# Changes to a minibinder against an OsmC-like protein

The target is an OsmC-like protein from Dacrymycetaceae.

Target sequence: MVPPKELGGKGDGHNPEQLFAIGYAACFLGAFRLAAARSHVKLPDTTTVESHVGLGPYGPGFAIAVELNVTVPGKESEKEVVEAAAHTAHNEICPYSNATRGNVDVKLNVKFA

Starting binder: GFEEDLRFIAKRYGGATITFEVEPAKDDEYYLKLVLKDKNGKVVARASSENSPYSKSYIKELKELFKENGFKVED

Backbone model:
């Protein structure tokens, strides 16, 4: 199989997945805070989003896949409301999620470290 | 495009810092992880890509792109 680095392996061409990854993580955090606020839950300032983007073969070309790992320290007692807010952010609010829906495989994980 | 997205992120976090964490891959390439910090130095987002190493020259160009769009860049 063609390894992902052919799209940017030598680094002389534009390789946009890092820009996509950081944009998605940053914008998803904003959508998550908005969804939580609408449900009357204030997320801790230590809340983070880590975006892990993979690039692989898809038919004659390539596709991206995304894993969003959301960490919400100290909110396990509100786990159900916080997880619902994260899914609302993904399903309704985040522009990156809206742009990827039905096209890009996006996995959303919420952790309460 | 991407530059507009970068400017939006920089404005939203009020003086955002982006850290480039690199790890050697094969040949003259590096795996890259980006760490976004807000104006207070708190990590708010991280990004990585699997099996997508970058040349040193591309990483340099990417650092300049972030600087041009309102980020403080750290190594």
């Amino acid at each position: 199989m063609v390894p992902p680095k052919e799209l940017g392996g030598k680094g002389d061409g534009h390789n946009p997945e890092q820009l996509f990854a950081i944009g998605y993580a940053a914008c998803f955090l904003g959508a998550f805070r908005l969804a939580a606020a609408r449900s009357h839950v204030k997320l801790p300032d230590t809340t983070t989003v880590e975006s892990h983007v993979g690039l692989g073969p898809y038919g004659p070309g390539f596709a991206i896949a995304v894993e969003l790992n959301v960490t919400v320290p100290g909110k396990e007692s509100e786990k159900e409301v916080v997880e619902a807010a994260a899914h609302t952010a993904h399903n309704e609010i985040c522009p990156y999620s809206n742009a990827t829906r039905g096209n890009v495989d996006v996995k959303l994980n919420v952790k309460f470290a | 495009g991407f530059e507009e997205d970068l400017r939006f992120i920089a404005k939203r976090y009020g003086g955002a810092t982006i850290t480039f964490e690199v790890e050697p891959a094969k040949d003259d390439e590096y795996y890259l992880k980006l760490v976004l910090k807000d104006k207070n130095g708190k990590v708010v987002a991280r990004a990585s890509s699997e099996n997508s190493p970058y040349s040193k020259s591309y990483i340099k160009e990417l650092k300049e792109l972030f600087k041009e769009n309102g980020f403080k860049v750290e190594d």

All structures and outcomes here come from computed predictions, with nothing measured in an experiment.

## V44L and A47M

Against the starting design, V44L with A47M is predicted to leave a poorer binder. In the binder's third strand, Val44 pairs backbones with target Val49, and Ala47 rests on target Ala21 and Ile22. Methionine may crowd that spot, but the mutant has no reliable docked structure to show it.

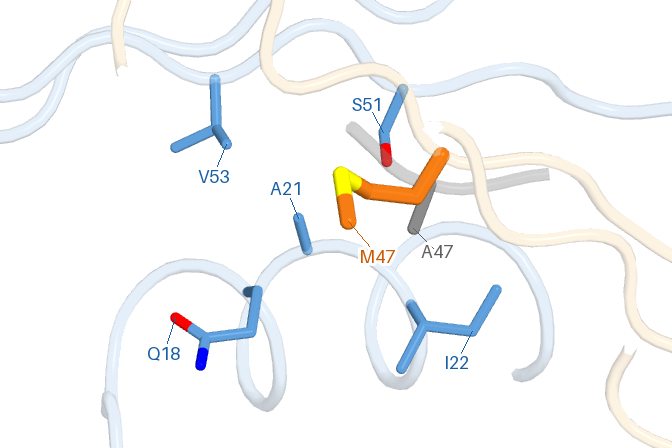
A47M near target Gln18, Ala21 and Ile22, with the old side chain gray, the new one orange and the target's residues blue. The close-ups each come from a single predicted structure, whose polar contacts are dashed; only those that persist from model to model count as bonds in the text.

## E29P and L62M

With E29P and L62M, predicted binding stays about where it was. Binder Glu29 only grazes target Lys5, while Leu62, in the second helix, lies against target Leu19. Methionine would keep that contact hydrophobic, but the mutant's placement is uncertain, and neither change is kept.

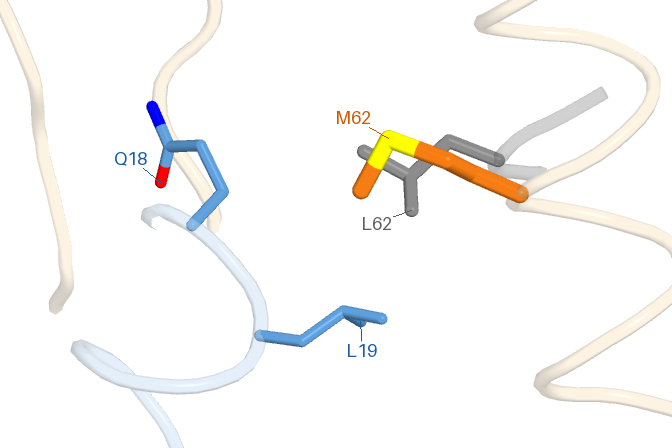
L62M beside target Gln18 and Leu19.

## F2E, E29Q, A45P and Y54W

Here F2E, E29Q, A45P and Y54W lower predicted binding. Binder Phe2 covers target Pro16 and Leu19, Ala45 meets target Ala25, and Tyr54 lies on target Asn15 and Gln18. Putting charge on a nonpolar patch or proline in the third strand could be costly, though no dependable model of the complex emerges.

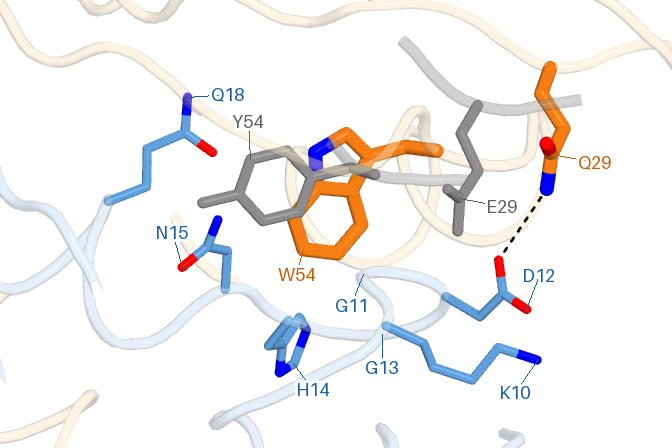
Y54W and E29Q, with target Lys10 to Asn15 and Gln18.

## A47Y and S52H

Introduced together, A47Y and S52H produce a predicted loss in binding. Binder Ser52 had hydrogen-bonded to target Glu17, and tyrosine is far bulkier than the alanine facing target Ala21 and Ile22. Crowding is again plausible, although the new contacts cannot be established.

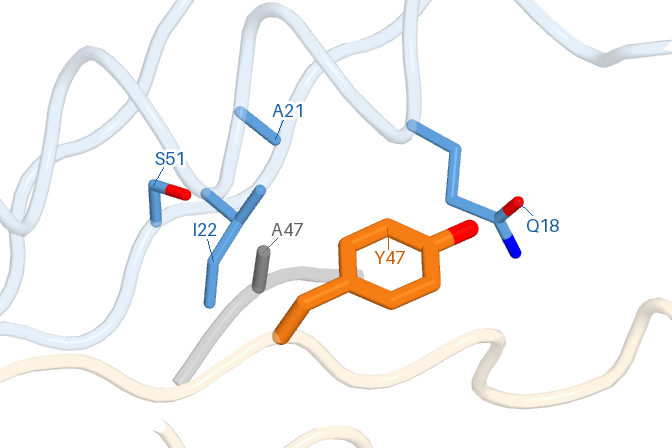
A47Y near target Gln18, Ala21 and Ile22.

## D5E, A47P, N51S and Y54H

The D5E, A47P, N51S and Y54H mutant loses on predicted affinity. Binder Asp5 had hydrogen-bonded to target Tyr96, while Asn51 had no lasting contact. Proline at binder position 47 removes a backbone NH and may distort the strand, but with several changes and uncertain docking, the cause stays open.

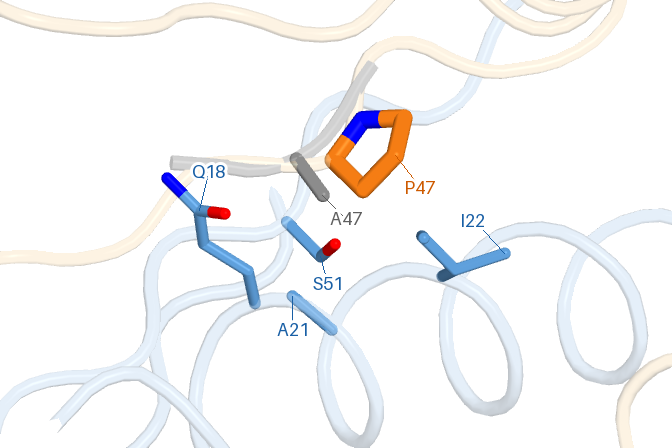
A47P near target Ala21, Ile22 and Ser51.

## L36K and E50W

L36K with E50W is predicted to make a poorer binder. Lysine brings charge where binder Leu36 brushes nonpolar target Ile22 and Ala26. Tryptophan replaces binder Glu50, which hydrogen-bonds to target His52 and pairs backbones with target Val53. Either could hurt, and this complex cannot be modelled with confidence. The starting sequence remains the working design.

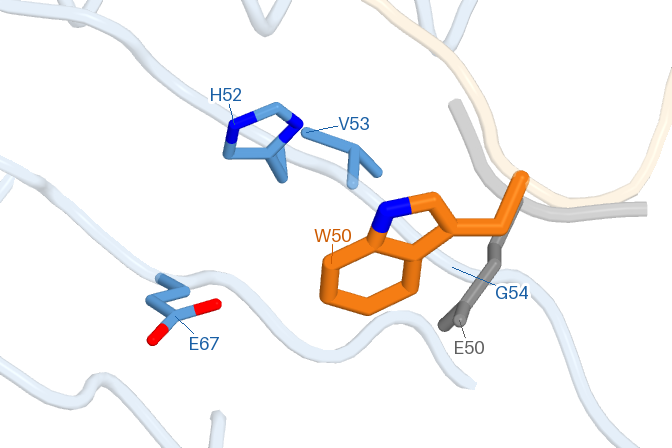
E50W beside target His52, Val53 and Gly54.

## D5T and S48I

When it comes to D5T and S48I, predicted binding gets better. Binder Ile48 gives up serine's hydrogen bond to target His52 but packs against target Glu50 and His52, keeping the backbone bonds to target Ser51 and Val53. A β-branched side chain suits a strand, which may help. Binder Thr5 loses the hydrogen bond to target Tyr96 and only skims it. Both changes enter the working design.

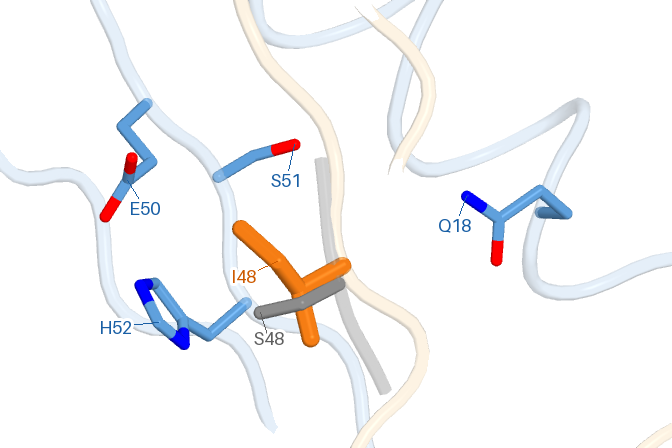
S48I among target Glu50, Ser51 and His52.

## S49V

Here S49V raises predicted binding. Binder Ser49 touched target Gln18 and made a backbone hydrogen bond with it, whereas valine packs on both target Glu17 and Gln18. This lone change suggests that covering the carbon portions of these polar side chains, with a residue that favors a strand, outweighs the hydrogen bond. It is carried forward.

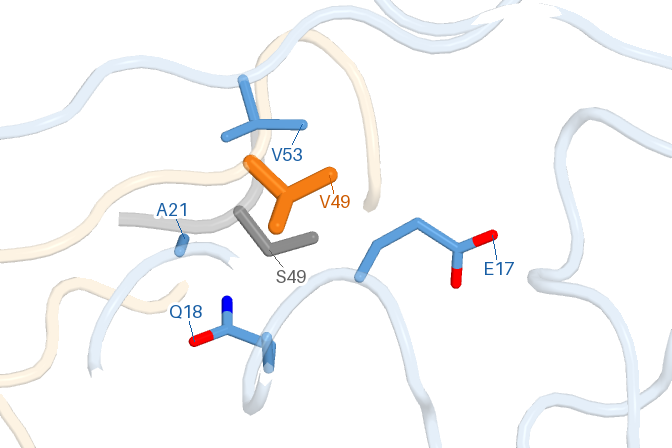
S49V near target Glu17, Gln18 and Ala21.

## V44L, R46I, P53I and Y58E

Introduced into the working design, V44L, R46I, P53I and Y58E produce a predicted gain. Binder Leu44 and Ile46 preserve the strand pairing and their respective contacts with target Leu29 and Glu50. Binder Ile53 hardly reaches the target, and Glu58 surrenders tyrosine's packing along target Asp12 to Asn15. Binder Phe66 gains contact with target Ile22, but the contacts do not clearly explain the improvement. All four are kept.

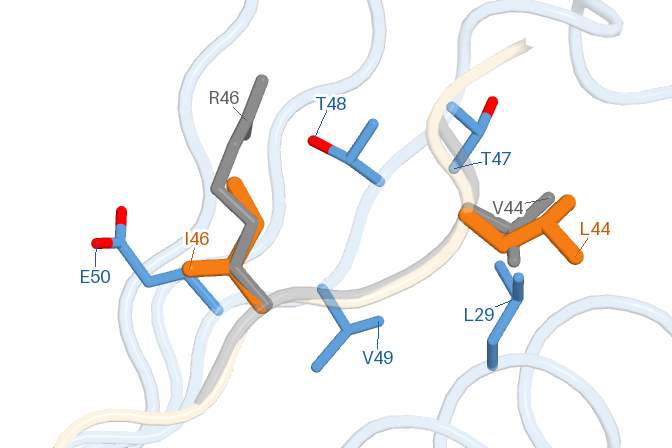
R46I and V44L, with target Leu29, Val49 and Glu50.

## R12M and A47G

Against the working design, the R12M and A47G mutant wins on predicted affinity. Binder Gly47 retains a backbone hydrogen bond to target Gln18 while shedding alanine's contacts with target Ala21 and Ile22. Binder Met12 lightly touches target Ala26 and Cys27, and neighboring Tyr13 gains packing on target Ala26. Tight space at binder position 47 would fit the earlier losses with methionine, tyrosine and proline, though none of these was tested alone. Both changes stay.

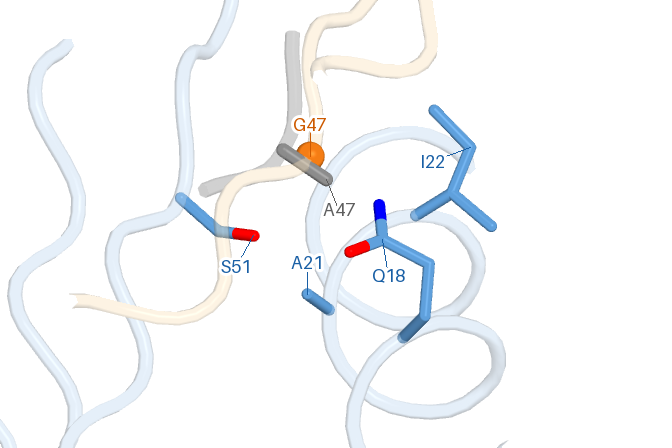
A47G near target Gln18, Ala21 and Ile22.

## F8M and K42N

F8M with K42N is predicted to leave a better binder. Binder Asn42 loses lysine's salt bridge to target Asp45, so that ion pair appears dispensable. Binder Met8 just reaches target Cys27, while binder Ile9 gains packing on that cysteine and binder Glu50 on target Gly54. These neighboring adjustments may account for the gain. Both changes join the working design.

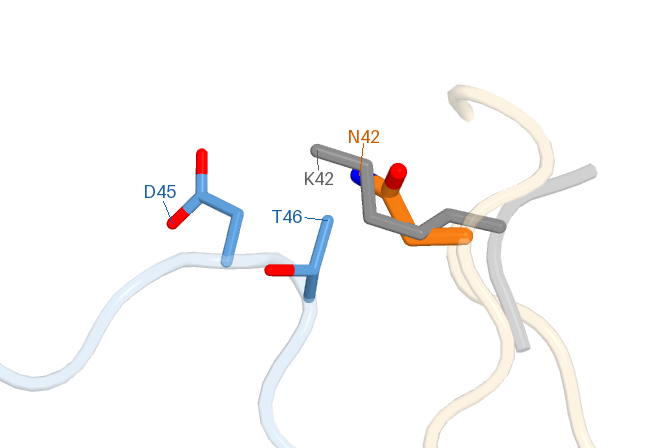
K42N beside target Asp45 and Thr46.

## I46K, N51M, L62F and L65I

With I46K, N51M, L62F and L65I, predicted binding gets worse. Binder Lys46 keeps the strand pairing, and Met51 scarcely meets the target. In the second helix, Phe62 adds contact with target Gln18, while Ile65 leaves target Leu19 for His14. The newly gained packing on target Cys27 and Gly54 disappears. Disturbed nonpolar packing may outweigh a new salt bridge from binder Lys33 to target Glu50.

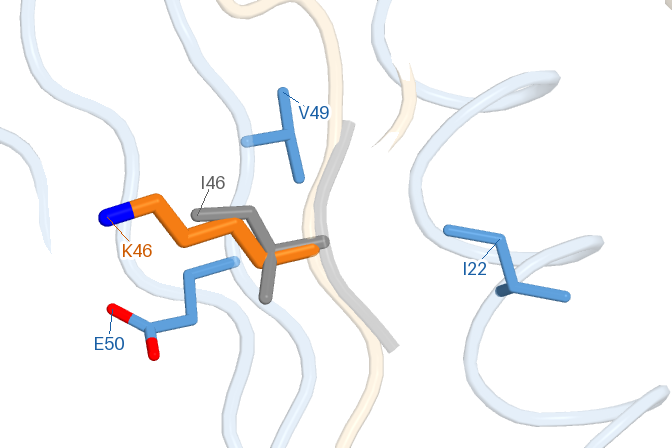
I46K with target Ile22, Val49 and Glu50.

## L36Q and I48W

Here L36Q and I48W lower predicted binding sharply. Binder Trp48 keeps the backbone pairing and adds a hydrogen bond to target Glu50, but the binder shifts. Its Ile9 leaves target Ala26 and Cys27, and its Tyr13 loses the hydrogen bond to target Ala26. The large indole may force this movement, or polar Gln36 may fit poorly beside target Ile22 and Ala26.

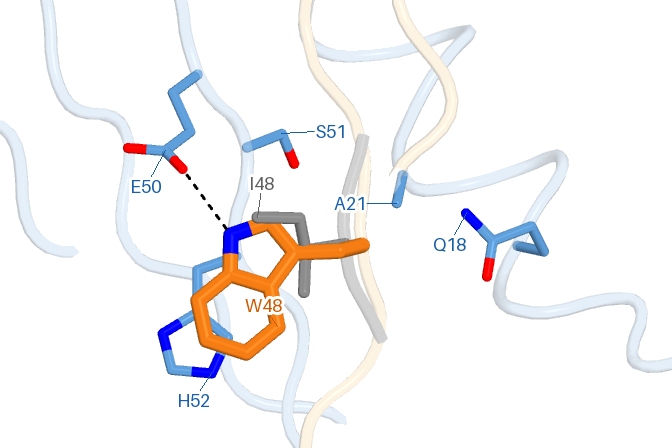
I48W among target Glu50, Ser51 and His52.

## L6Y, Y13W, E29F and Y31E

Together, L6Y, Y13W, E29F and Y31E produce a predicted loss. Binder Trp13 packs on target Leu29 and Gly30 but lacks tyrosine's hydrogen bonds to the backbone of target Ala26 and Gly30, a plausible cost. Binder Tyr6 keeps contact with target Leu19, adding a hydrogen bond to its backbone and packing on target Ile22. Binder positions 29 and 31 have no lasting target contact before or after.

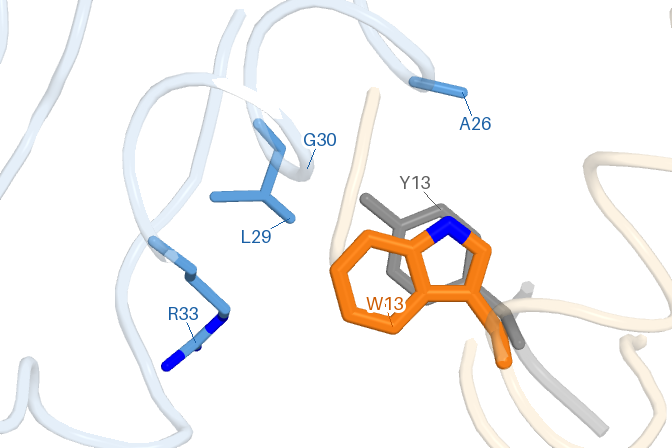
Y13W near target Ala26, Leu29 and Gly30.

## L34F

The L34F mutant loses heavily on predicted affinity. Like leucine, binder Phe34 sits in the second strand against target Gln18 and Ile22, but its neighbors suffer. Binder Ile18 loses target Ile22, and both binder Leu32's packing and Gly47's hydrogen bond to target Gln18 vanish. The rigid ring is probably too large for this closely fitted site.

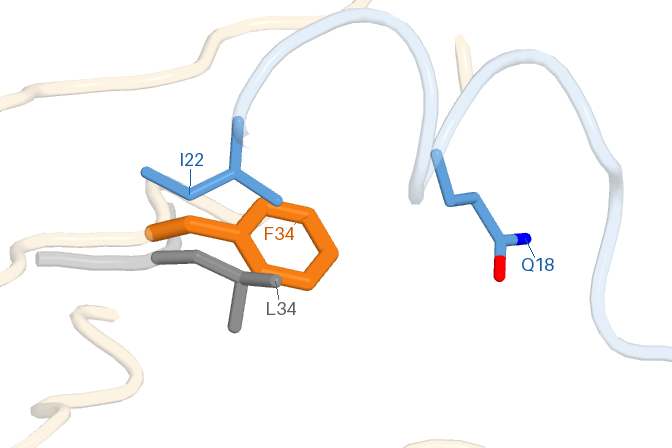
L34F against target Gln18 and Ile22.

## I48T and I53L

I48T with I53L is predicted to leave binding essentially unchanged. Binder Thr48 keeps the strand pairing and trades packing on target Glu50 for a hydrogen bond to target His52, while binder Glu50 loses its own bond to that histidine. Binder Leu53 makes no lasting contact. Threonine shares isoleucine's β-branching, which may be why it is tolerated. Neither change is adopted.

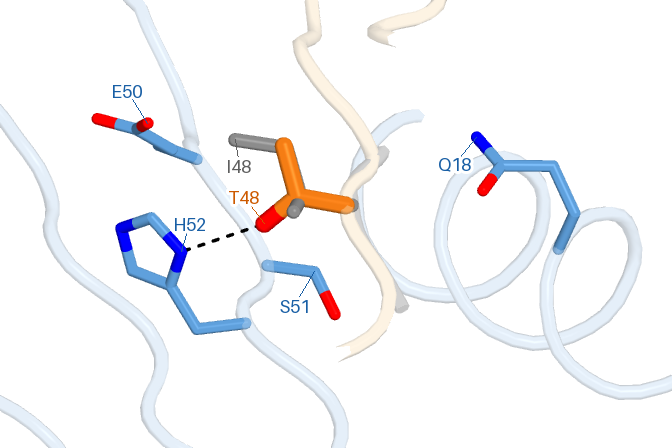
I48T among target Glu50, Ser51 and His52.

## E50D and S52E

When it comes to E50D and S52E, predicted binding holds about level. The shorter binder Asp50 retains the hydrogen bonds to target His52 and the Val53 backbone but loses glutamate's packing. Binder Glu52 brings like charge near target Glu6. The preserved hydrogen bonds may be enough here, and the working design stays as it is.

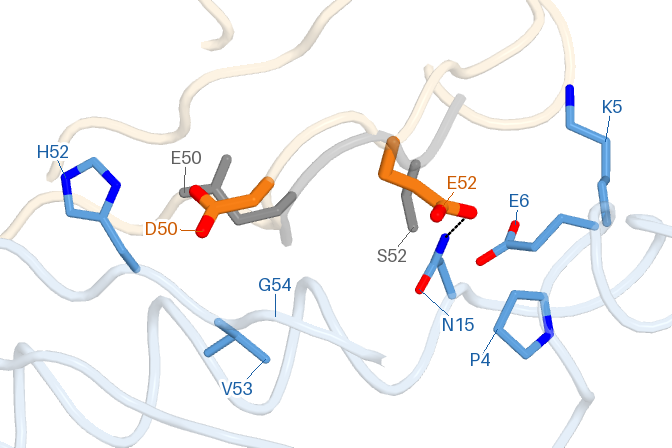
E50D and S52E, with target Glu6, His52, Val53 and Gly54.

## T17S and E29Y

Here T17S and E29Y greatly lower predicted binding. Neither binder position, in the first and second strands, holds a contact with the target before or after. Yet the binder moves, its Phe2 leaving target Pro16 and its Ile9 leaving target Ala26 and Cys27. An effect through the binder's fold is possible, but direct contacts give no explanation.

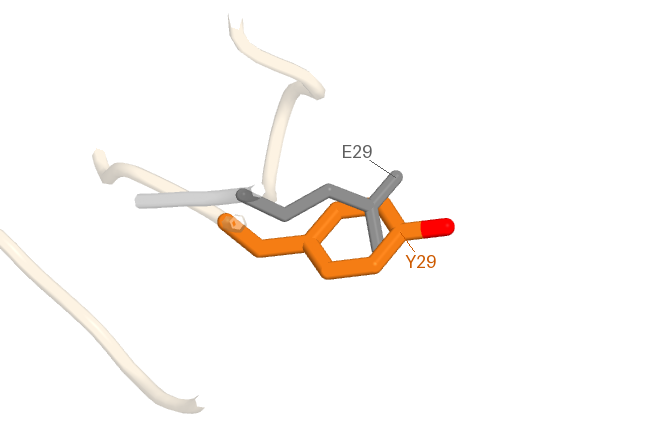
E29Y, with the old binder overlaid on the new pose and no target residue near enough to draw.

## T5M, I9S, M12T and Y13H

Introduced into the working design, T5M, I9S, M12T and Y13H produce a large predicted loss. Binder Met5 gains packing on target Tyr96, but Ser9 only grazes target Ala26, and Thr12 and His13 have no lasting contacts. Smaller, more polar residues probably weaken the hold of the first helix and its following loop on target Ala26 to Gly30.

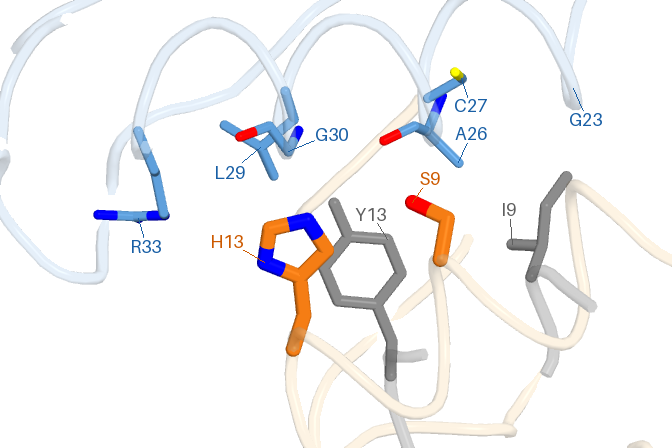
Y13H and I9S, with target Ala26, Cys27, Leu29 and Gly30.

## The resulting design

The best design is the working design reached with F8M and K42N. It carries D5T, F8M, R12M, K42N, V44L, R46I, A47G, S48I, S49V, P53I and Y58E, has a confidently modelled interface, and is predicted to bind far better than the start.

Final binder: GFEETLRMIAKMYGGATITFEVEPAKDDEYYLKLVLKDKNGNVLAIGIVENSIYSKSEIKELKELFKENGFKVED

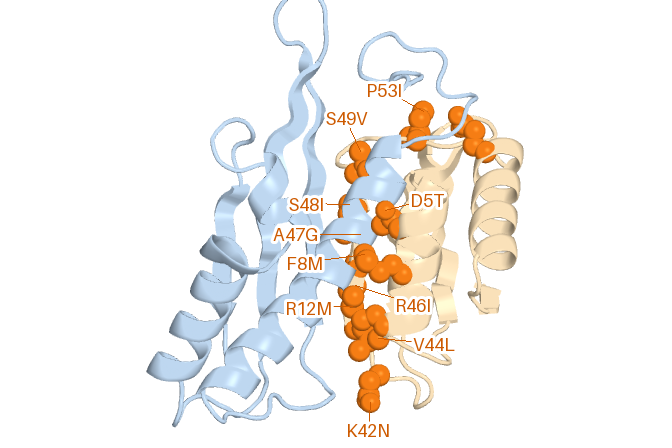
The whole final complex, with the target pale blue, the binder pale orange and the changed side chains as orange spheres.

## What this target wants

The predictions favor a binder whose residues 44 to 50 pair backbones with target Val49, Ser51 and Val53. Along that strand they favor glycine at 47, β-branched isoleucine or threonine at 48, and valine at 49, followed by an acidic residue at 50 that can hydrogen-bond to target His52.

They also favor closely fitted nonpolar cover for the target's helix. Binder Phe2, Leu6, Leu62, Leu65 and Phe66 gather around target Leu19, and binder Ile18, Leu32 and Leu34 meet target Gln18 or Ile22. Binder Ile9 covers target Ala26 and Cys27, while Tyr13 hydrogen-bonds to the target backbone nearby.

The predictions disfavor bulky rings at binder positions 34, 47 and 48, proline in the paired strand, and polar replacements at 2, 9 or 36. Only S49V and L34F were tested alone, so the other preferences are inferred from combined changes.